The starting design was a nanobody modelled against a nuclear transport factor 2 family protein from an Actinomycetes bacterium. Its three binding loops, CDR1 to CDR3, lay across a target helix and the neighbouring strands and loops.

Target: MATTEAATAREAITATVQQYIDGASSGDAAKLKDAFHPDAWMFGSVGGQRMDMPITQMIDLVVEQPLGSGGAYEARITSIEQEGDAATVRLEETGAWGSVSFVDFFSLAQIDGSWKIVGKTFVHTGGELPGT

Starting nanobody: QVKLEESGGGLVQAGRSLRLSCAASEHLLNISAMGWFRQAPGKERESVAVILILAGITSYADSVKGRFTISRDNAKKTLYLQMNSLKPEDTAVYYCAARRSVRSDSYSWGQGTQVTVSS

Predicted starting complex, target first:
């Protein structure tokens, strides 16, 4: 088990990623902005198509089209690696827009006393977009 | 700006069907929403059907609910409008429209395709 300081950091990192999970599920812009550094970027693909954009654009899309809109969205942190003021998190998402699955890799930094996601990479691992 | 080109319009008898197509110049996942709008002579342009590309959420004008269906084929970069049980009041120029972002104040528009429904 990590030291008390590392355990506290792990809890704070988890809380930041939980803000993403909750914000993405409901389309809550304030939670998403709390989770991400404003200069963060997302890189990944859906169905083989690139979705590489500033996080502010991702937030706009998710607010209009919440991942939880199909009623089946779930997410699970599968790993956290942390060293000092830097971290990475692996997140599994299922049921996005009802049936789409992703794996996300977050890069985080502690900036001015709070943990922020500064980068998101992701891959589409299952399911098809609805209405196609 | 995404380029849009409509097709499938024409003259049709009331009660019959038409399917409109809209070819986009880029893959649809770069687009947050697409839709069909129409303008009859002497009237303002009105929304007919809109689809949110990721979530697949659709909305329809009350006058077309149950008769019209919006759909798309991402691989073909194409948006569709299936128009069933057509009525003379559906006569209009139909426009395909797309916006890249929720924050965009402007849609990209096609040139339009005429649909004329005769009794």
């Amino acid at each position: 088990m990590a030291t008390t300081e590392a355990a506290t950091a792990r809890e704070a990192i988890t809380a930041t990623v939980q803000q993403y999970i909750d914000g993405a599920s409901s389309g809550d812009a304030a939670k998403l902005k709390d989770a991400f550094h404003p200069d963060a970027w997302m890189f990944g693909s859906v169905g083989g198509q690139r979705m590489d954009m500033p996080i502010t654009q991702m937030i706009d899309l998710v607010v209009e089209q919440p991942l939880g809109s199909g009623g089946a969205y779930e997410a699970r942190i599968t790993s956290i690696e942390q060293e000092g003021d830097a971290a990475t998190v692996r997140l599994e998402e299922t049921g996005a827009w009802g049936s789409v699955s992703f794996v996300d890799f977050f890069s985080l930094a502690q900036i001015d006393g709070s943990w922020k996601i500064v980068g998101k990479t992701f891959v589409h691992t299952g399911g098809e977009l609805p209405g196609t | 700006q995404v380029k849009l080109e409509e097709s499938g319009g024409g003259l049709v008898q009331a009660g019959r069907s038409l399917r409109l197509s809209c070819a986009a110049s880029e893959h649809l996942l770069n687009i947050s929403a697409m839709g069909w709008f129409r303008q009859a002579p002497g009237k303002e342009r009105e929304s007919v059907a809109v689809i949110l590309i990721l979530a697949g959420i659709t909305s329809y004008a009350d006058s077309v609910k149950g008769r019209f269906t919006i759909s798309r084929d991402n691989a073909k970069k194409t948006l569709y409008l299936q128009m069933n049980s057509l009525k003379p009041e559906d006569t209009a120029v139909y426009y395909c429209a797309a916006r890249r972002s929720v924050r965009s104040d402007s849609y990209s528009w096609g040139q339009g395709t005429q649909v004329t429904v005769s009794s």

Nothing here was measured: the structures were predicted, and every binding outcome was inferred from them. Residues are numbered sequentially along each chain, not by an antibody scheme.

In CDR2, Leu54 rested among the target's Met51, Leu61, Trp97 and Leu129, while backbone groups of CDR1 and CDR2 hydrogen-bonded to target Gln65. In CDR3, Arg99 and Arg103 formed salt bridges with the helix's Glu64 and Asp60. Each step made replacements in the working design, meaning the best nanobody so far.

## Step 1: Leu54, Ile57 and Val102

Valine in place of Leu54, serine in place of Ile57 and asparagine in place of Val102 sharply decreased predicted affinity. No reliable pose emerged. Valine may have been too short for the hydrophobic patch that leucine had covered, though its effect was not isolated.

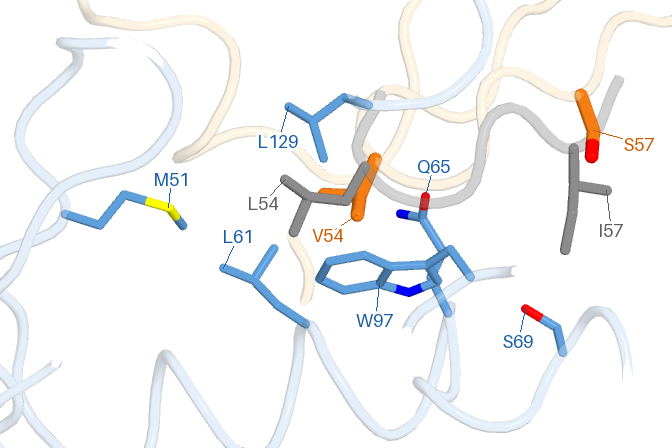
Valine in place of Leu54 and serine in place of Ile57, with old side chains gray, new ones orange, and target residues including Met51, Ser69 and Trp97 blue. Dashes in these pictures mark polar contacts in a single prediction; only those that persist from model to model count as bonds in the text.

## Step 2: Ala55 and Val102

Leucine in place of Ala55, with histidine in place of Val102, was predicted to destabilize the complex greatly. The variant could not be placed with confidence. Ala55 had fitted against target Gln65 and Trp97, where a larger side chain may have lacked room.

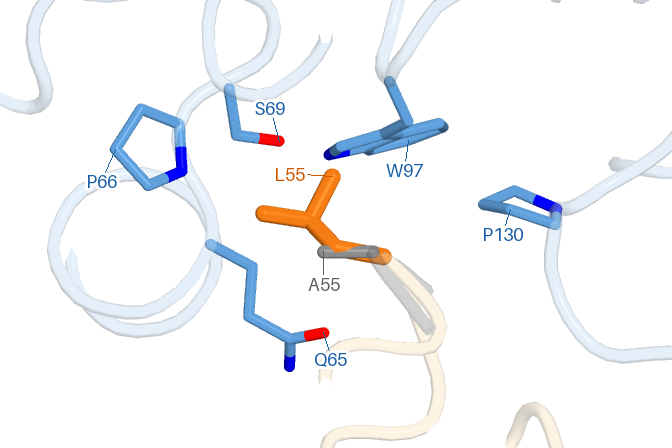
Leucine in place of Ala55, laid onto the earlier pose near target Gln65 and Trp97.

## Step 3: Leu52 and Ile57

With serine in place of Leu52 and arginine in place of Ile57, predicted affinity fell steeply. Serine kept leucine's contact with target Gln65 but not with Glu64, and arginine only grazed the surface. A new hydrogen bond from binder Ser32 to target Glu64 apparently did not compensate.

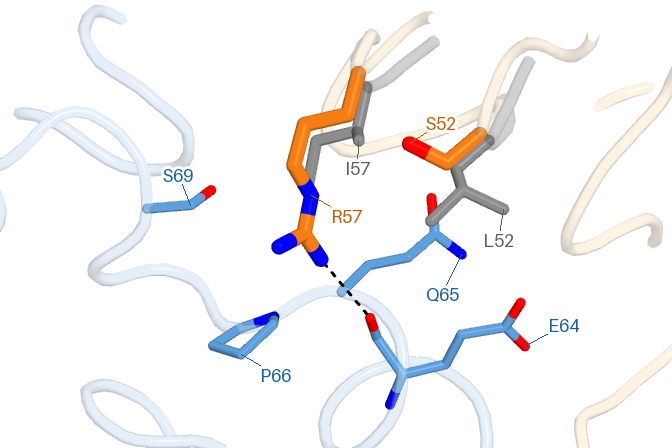
Serine in place of Leu52 and arginine in place of Ile57, near target Glu64, Gln65 and Pro66.

## Step 4: Leu54, Arg99 and Arg103

Isoleucine in place of Leu54 and lysines in place of Arg99 and Arg103 brought a large decrease in predicted affinity. The pose became uncertain although charge and hydrophobic character were conserved. Side-chain shape therefore seemed to matter in the hydrophobic patch, the salt bridges or both.

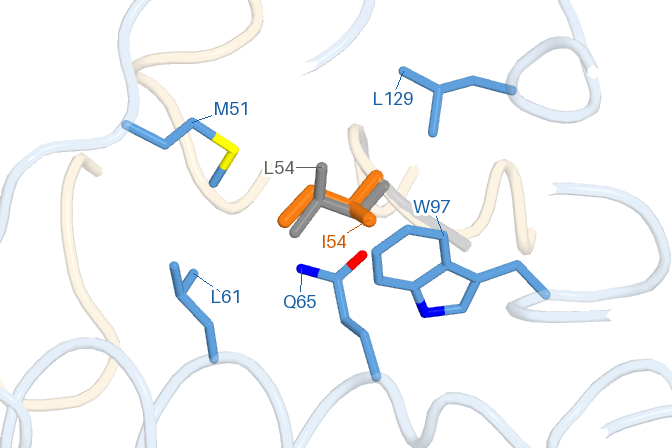
Isoleucine in place of Leu54, laid onto the earlier pose among target Met51, Leu61 and Trp97.

## Step 5: Leu52 and Ser101

Alanine in place of Leu52 and glutamine in place of Ser101 were predicted to destabilize the complex severely. No dependable pose was found. Alanine probably could not reproduce leucine's packing against target Glu64 and Gln65, while glutamine added bulk near target Asp60.

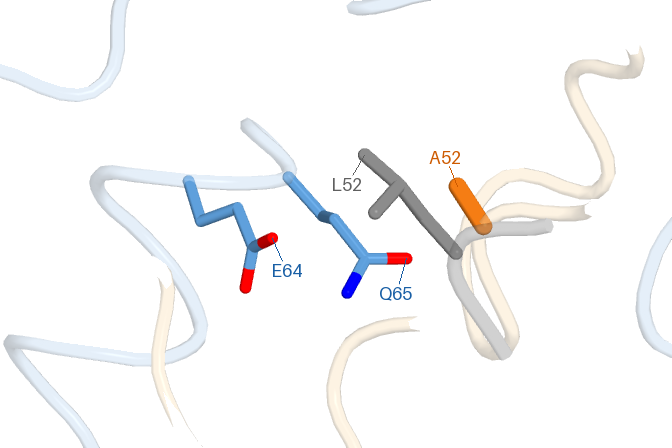
Alanine in place of Leu52, beside target Glu64 and Gln65.

## Step 6: Ser32 and Ser101

Proline in place of Ser32 and alanine in place of Ser101 left predicted affinity about the same. Proline preserved the backbone hydrogen bond to target Gln65 and met Leu61, while alanine gave up a marginal contact with target Asp60. Neither serine hydroxyl appeared essential, but the pair was not kept.

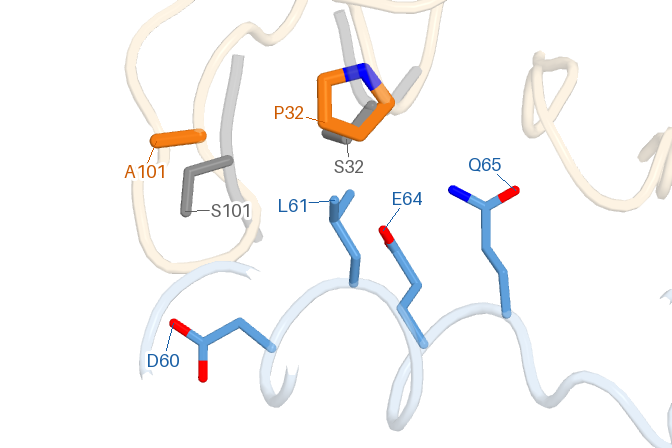
Proline in place of Ser32 and alanine in place of Ser101, near target Asp60, Leu61 and Gln65.

## Step 7: Leu52, Val102 and Arg103

Glutamate in place of Leu52, arginine in place of Val102 and serine in place of Arg103 greatly decreased predicted affinity. Arg102 gained a salt bridge to target Glu64, but Ser103 lost the one to target Asp60. Glu52 no longer lay against Glu64, plausibly because like charges repel.

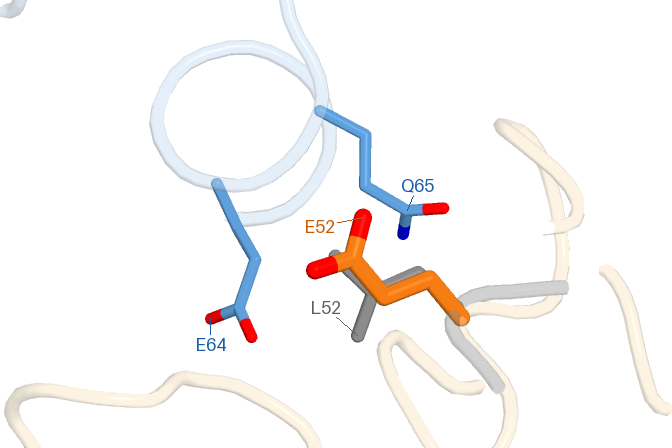
Glutamate in place of Leu52, beside target Glu64 and Gln65.

## Step 8: Leu29 and Arg99

Methionine in place of Leu29 and leucine in place of Arg99 were predicted to destabilize the complex strongly. The binding mode was unresolved. Leucine could not replace arginine's salt bridge to target Glu64, and methionine may have fitted less well against target Val46, Gln49 and Leu129.

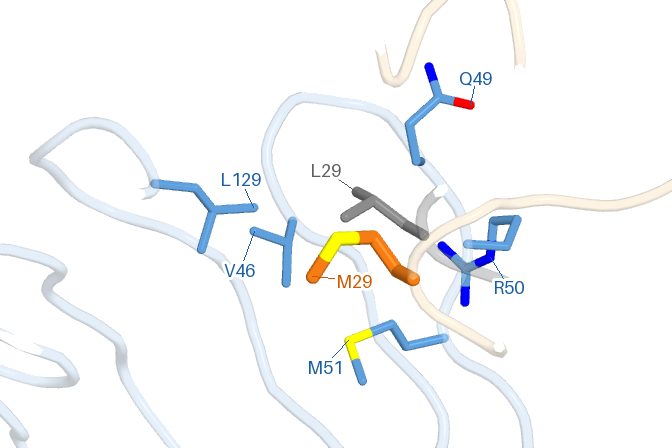
Methionine in place of Leu29, near target Val46, Gln49 and Leu129.

## Step 9: Leu54 and Val102

With lysines in place of Leu54 and Val102, predicted affinity dropped far below that of the working design. No credible pose remained. Burying a charge in the hydrophobic patch that had held Leu54 would be costly, which offered a likely explanation.

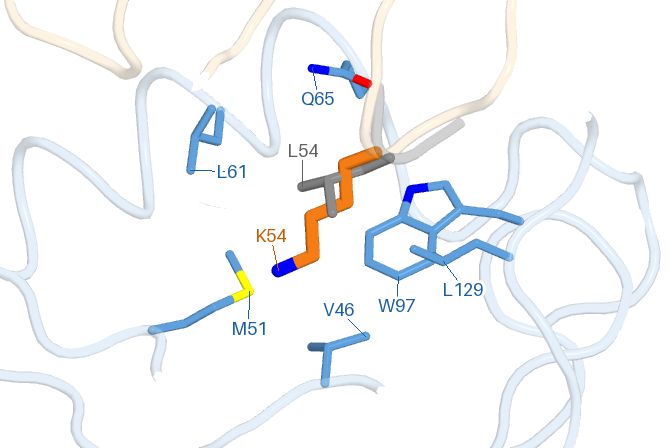
Lysine in place of Leu54, laid onto the earlier pose among target Met51, Trp97 and Leu129.

## Step 10: Ser32, Leu52 and Ile57

Aspartate in place of Ser32, tryptophan in place of Leu52 and leucine in place of Ile57 caused a large loss of predicted affinity. The new contacts could not be established. Aspartate may have been repelled by the acidic helix, and tryptophan may have crowded target Glu64 and Gln65.

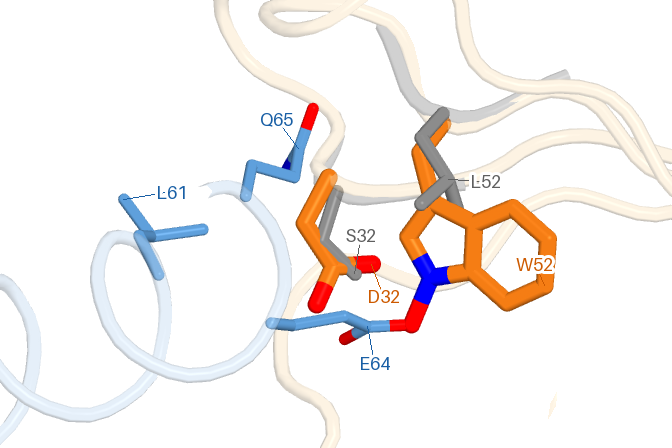
Tryptophan in place of Leu52 and aspartate in place of Ser32, near target Leu61, Glu64 and Gln65.

## Step 11: Ser32 and Gly56

Threonine in place of Ser32 and histidine in place of Gly56 were predicted to destabilize the complex. Threonine added packing against target Leu61, and histidine against target Pro130 and Gly131. However, binder Leu54 left target Met51, and binder Arg72 lost its hydrogen bond to Gly131, suggesting that the added bulk displaced more useful contacts.

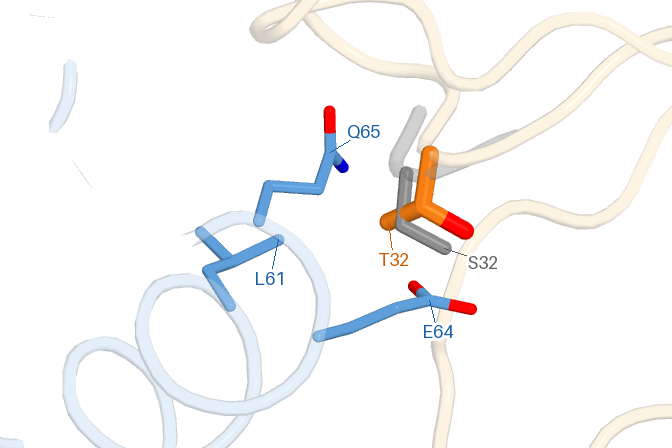
Threonine in place of Ser32, beside target Leu61 and Gln65.

## Step 12: Leu52 and Ile57

Phenylalanine in place of Leu52 and serine in place of Ile57 decreased predicted affinity. The ring still met target Glu64 and Gln65, while serine made no lasting contact. Binder Leu29 and Leu54 parted from target Val46 and Met51, respectively, perhaps because the ring shifted the loops.

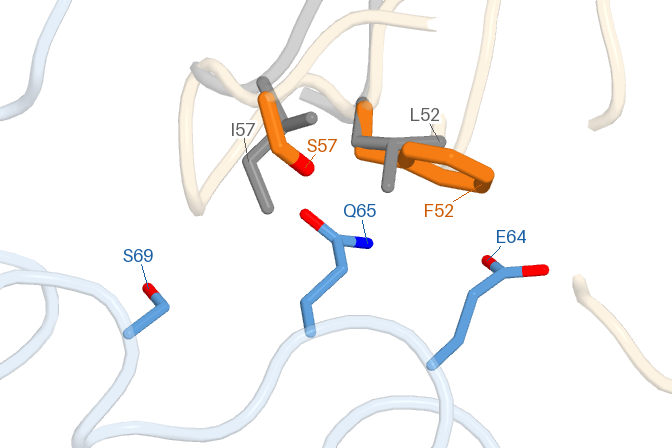
Phenylalanine in place of Leu52 and serine in place of Ile57, near target Glu64, Gln65 and Ser69.

## Step 13: Ser32, Ser101 and Arg103

Glycines in place of Ser32 and Ser101, with serine in place of Arg103, were predicted to stabilize the complex. This variant succeeded the starting nanobody as the working design.

Arg103 had paired with target Asp60 but also lay near the target's positive Lys33. Serine hydrogen-bonded to Asp60, presumably without that repulsion. Binder Leu29 gained target Met51, Leu54 settled against target Gln65, and Val102 moved from target Glu64 to Val63. No single replacement could be credited, and Ser103 had also been part of the loss in step 7.

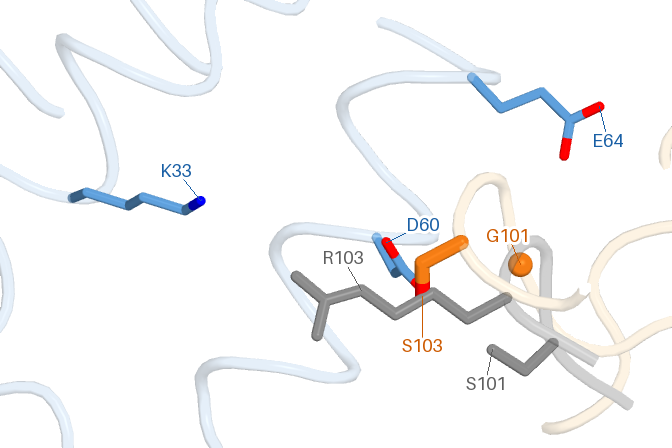
Serine in place of Arg103 and glycine in place of Ser101, near target Lys33, Asp60 and Glu64.

## Step 14: Leu29 and Leu54

With isoleucine in place of Leu29 and aspartate in place of Leu54, predicted affinity decreased drastically. The nanobody had no well-defined placement. Aspartate was the likelier cause, since a short, charged side chain would poorly suit target Met51, Leu61, Trp97 and Leu129.

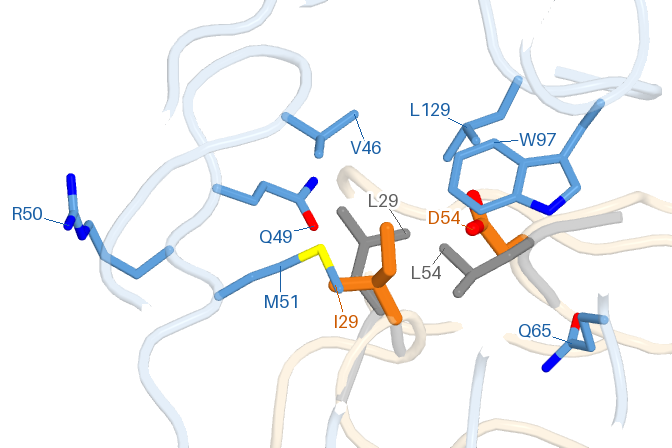
Aspartate in place of Leu54 and isoleucine in place of Leu29, laid onto the earlier pose near target Val46, Met51 and Trp97.

## Step 15: Gly56 and Val102

Lysine in place of Gly56 and proline in place of Val102 were predicted to destabilize the complex greatly. Lysine leaned on target Pro130, and proline added target Glu64 to its neighbours. Yet binder Leu29, Leu54 and Arg72 lost contacts with target Met51, Leu61 and Gly131, respectively. As in step 11, a side chain at position 56 may have disturbed the surrounding fit.

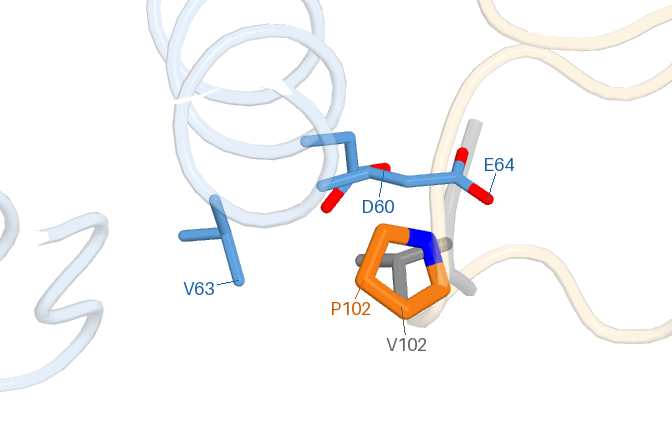
Proline in place of Val102, beside target Asp60, Val63 and Glu64.

## Step 16: Ile31 and Arg100

Leucine in place of Ile31 and tyrosine in place of Arg100 increased predicted affinity, and both entered the working design. These positions only brushed the target before and after, and binder Leu52 lost its packing against target Glu64. The contacts did not explain the gain.

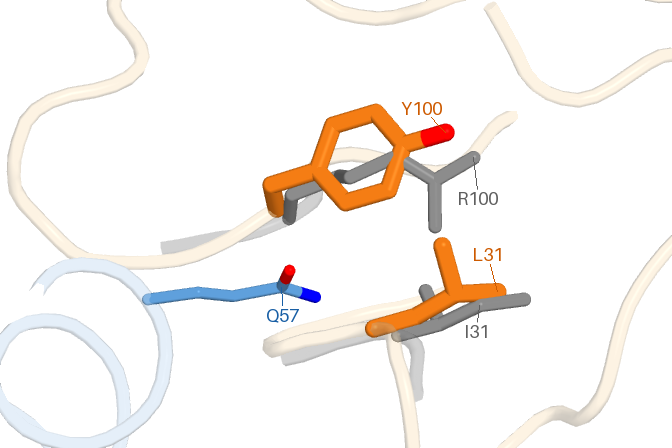
Tyrosine in place of Arg100 and leucine in place of Ile31, with target Gln57.

## Step 17: Val102 and Asp105

Lysine in place of Val102 and glycine in place of Asp105 made no appreciable difference to predicted affinity and were not retained. Lysine exchanged contacts with target Asp60 and Val63 for packing against Glu64, without a salt bridge. Binder Ser104 gained hydrogen bonding to Asp60, possibly balancing the exchange, while position 105 still had no steady partner.

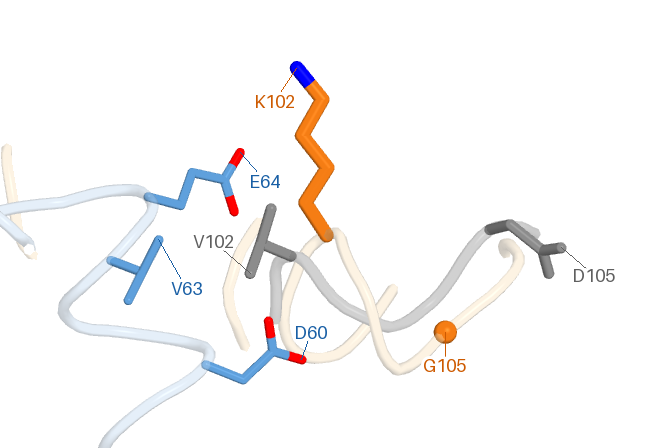
Lysine in place of Val102 and glycine in place of Asp105, with target Asp60, Val63 and Glu64.

## Step 18: Leu29 and Val102

Isoleucine in place of Leu29 and proline in place of Val102 were predicted to stabilize the complex, and both were kept. Isoleucine retained target Val46, Gln49 and Met51, while proline lay against target Asp60 and Glu64. Binder His27 gained a hydrogen bond to target Gln49, and Asn30 switched from target Gln57 to the backbone of Arg50, although binder Leu54 lost target Leu61.

A better-seated CDR1 may have contributed. The result also pointed to Asp54 and Lys56 as the liabilities in steps 14 and 15, though the working design had changed since then.

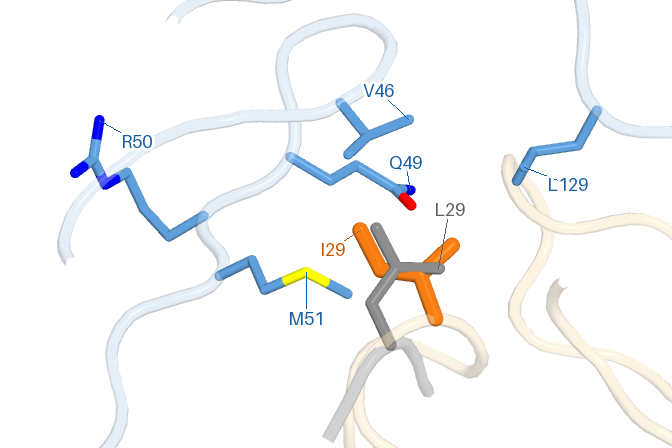
Isoleucine in place of Leu29, beside target Val46, Gln49 and Met51.

## The resulting design

The design from step 18 was the best overall, with predicted affinity far above that of the start. It carried Ile29, Leu31, Gly32, Tyr100, Gly101, Pro102 and Ser103.

Final nanobody: QVKLEESGGGLVQAGRSLRLSCAASEHLINLGAMGWFRQAPGKERESVAVILILAGITSYADSVKGRFTISRDNAKKTLYLQMNSLKPEDTAVYYCAARYGPSSDSYSWGQGTQVTVSS

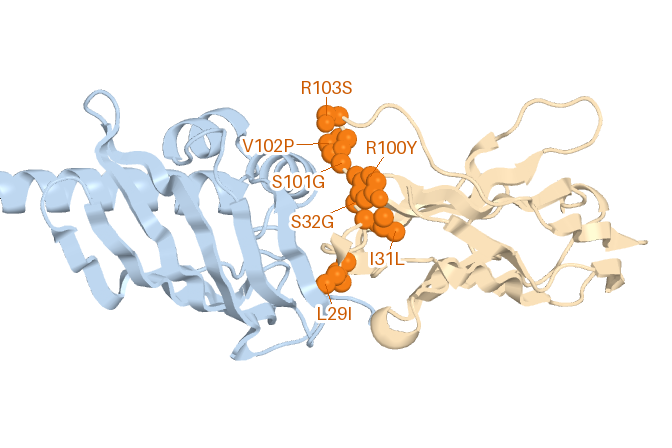
The final complex, with the target pale blue, the binder pale orange and side chains that differ from the start as orange spheres.

## What the target asked of a binder

The predictions favored aliphatic packing around a set of backbone hydrogen bonds to target Gln65, made by binder positions 32 and 53 to 55. Leucine at 54 suited target Met51, Trp97 and Leu129, leucine at 52 suited target Glu64 and Gln65, and isoleucine or leucine at 29 covered the target's strands. Every variant that replaced Leu52 or Leu54, or enlarged Ala55 or Gly56, lost predicted affinity, though always alongside other replacements.

Along the acidic helix, the predictions favored keeping Arg99 paired with target Glu64, followed by compact residues at 101 to 103, including a neutral hydrogen-bond partner for target Asp60. At the edges, the binder's polar His27, Asn30 and Arg72 held target Gln49 and the backbones of Arg50, Pro130 and Gly131. The choices to avoid, on these predictions, were charge at 54, acidic residues at 32 or 52, and extra bulk in CDR2, even where it added contacts of its own.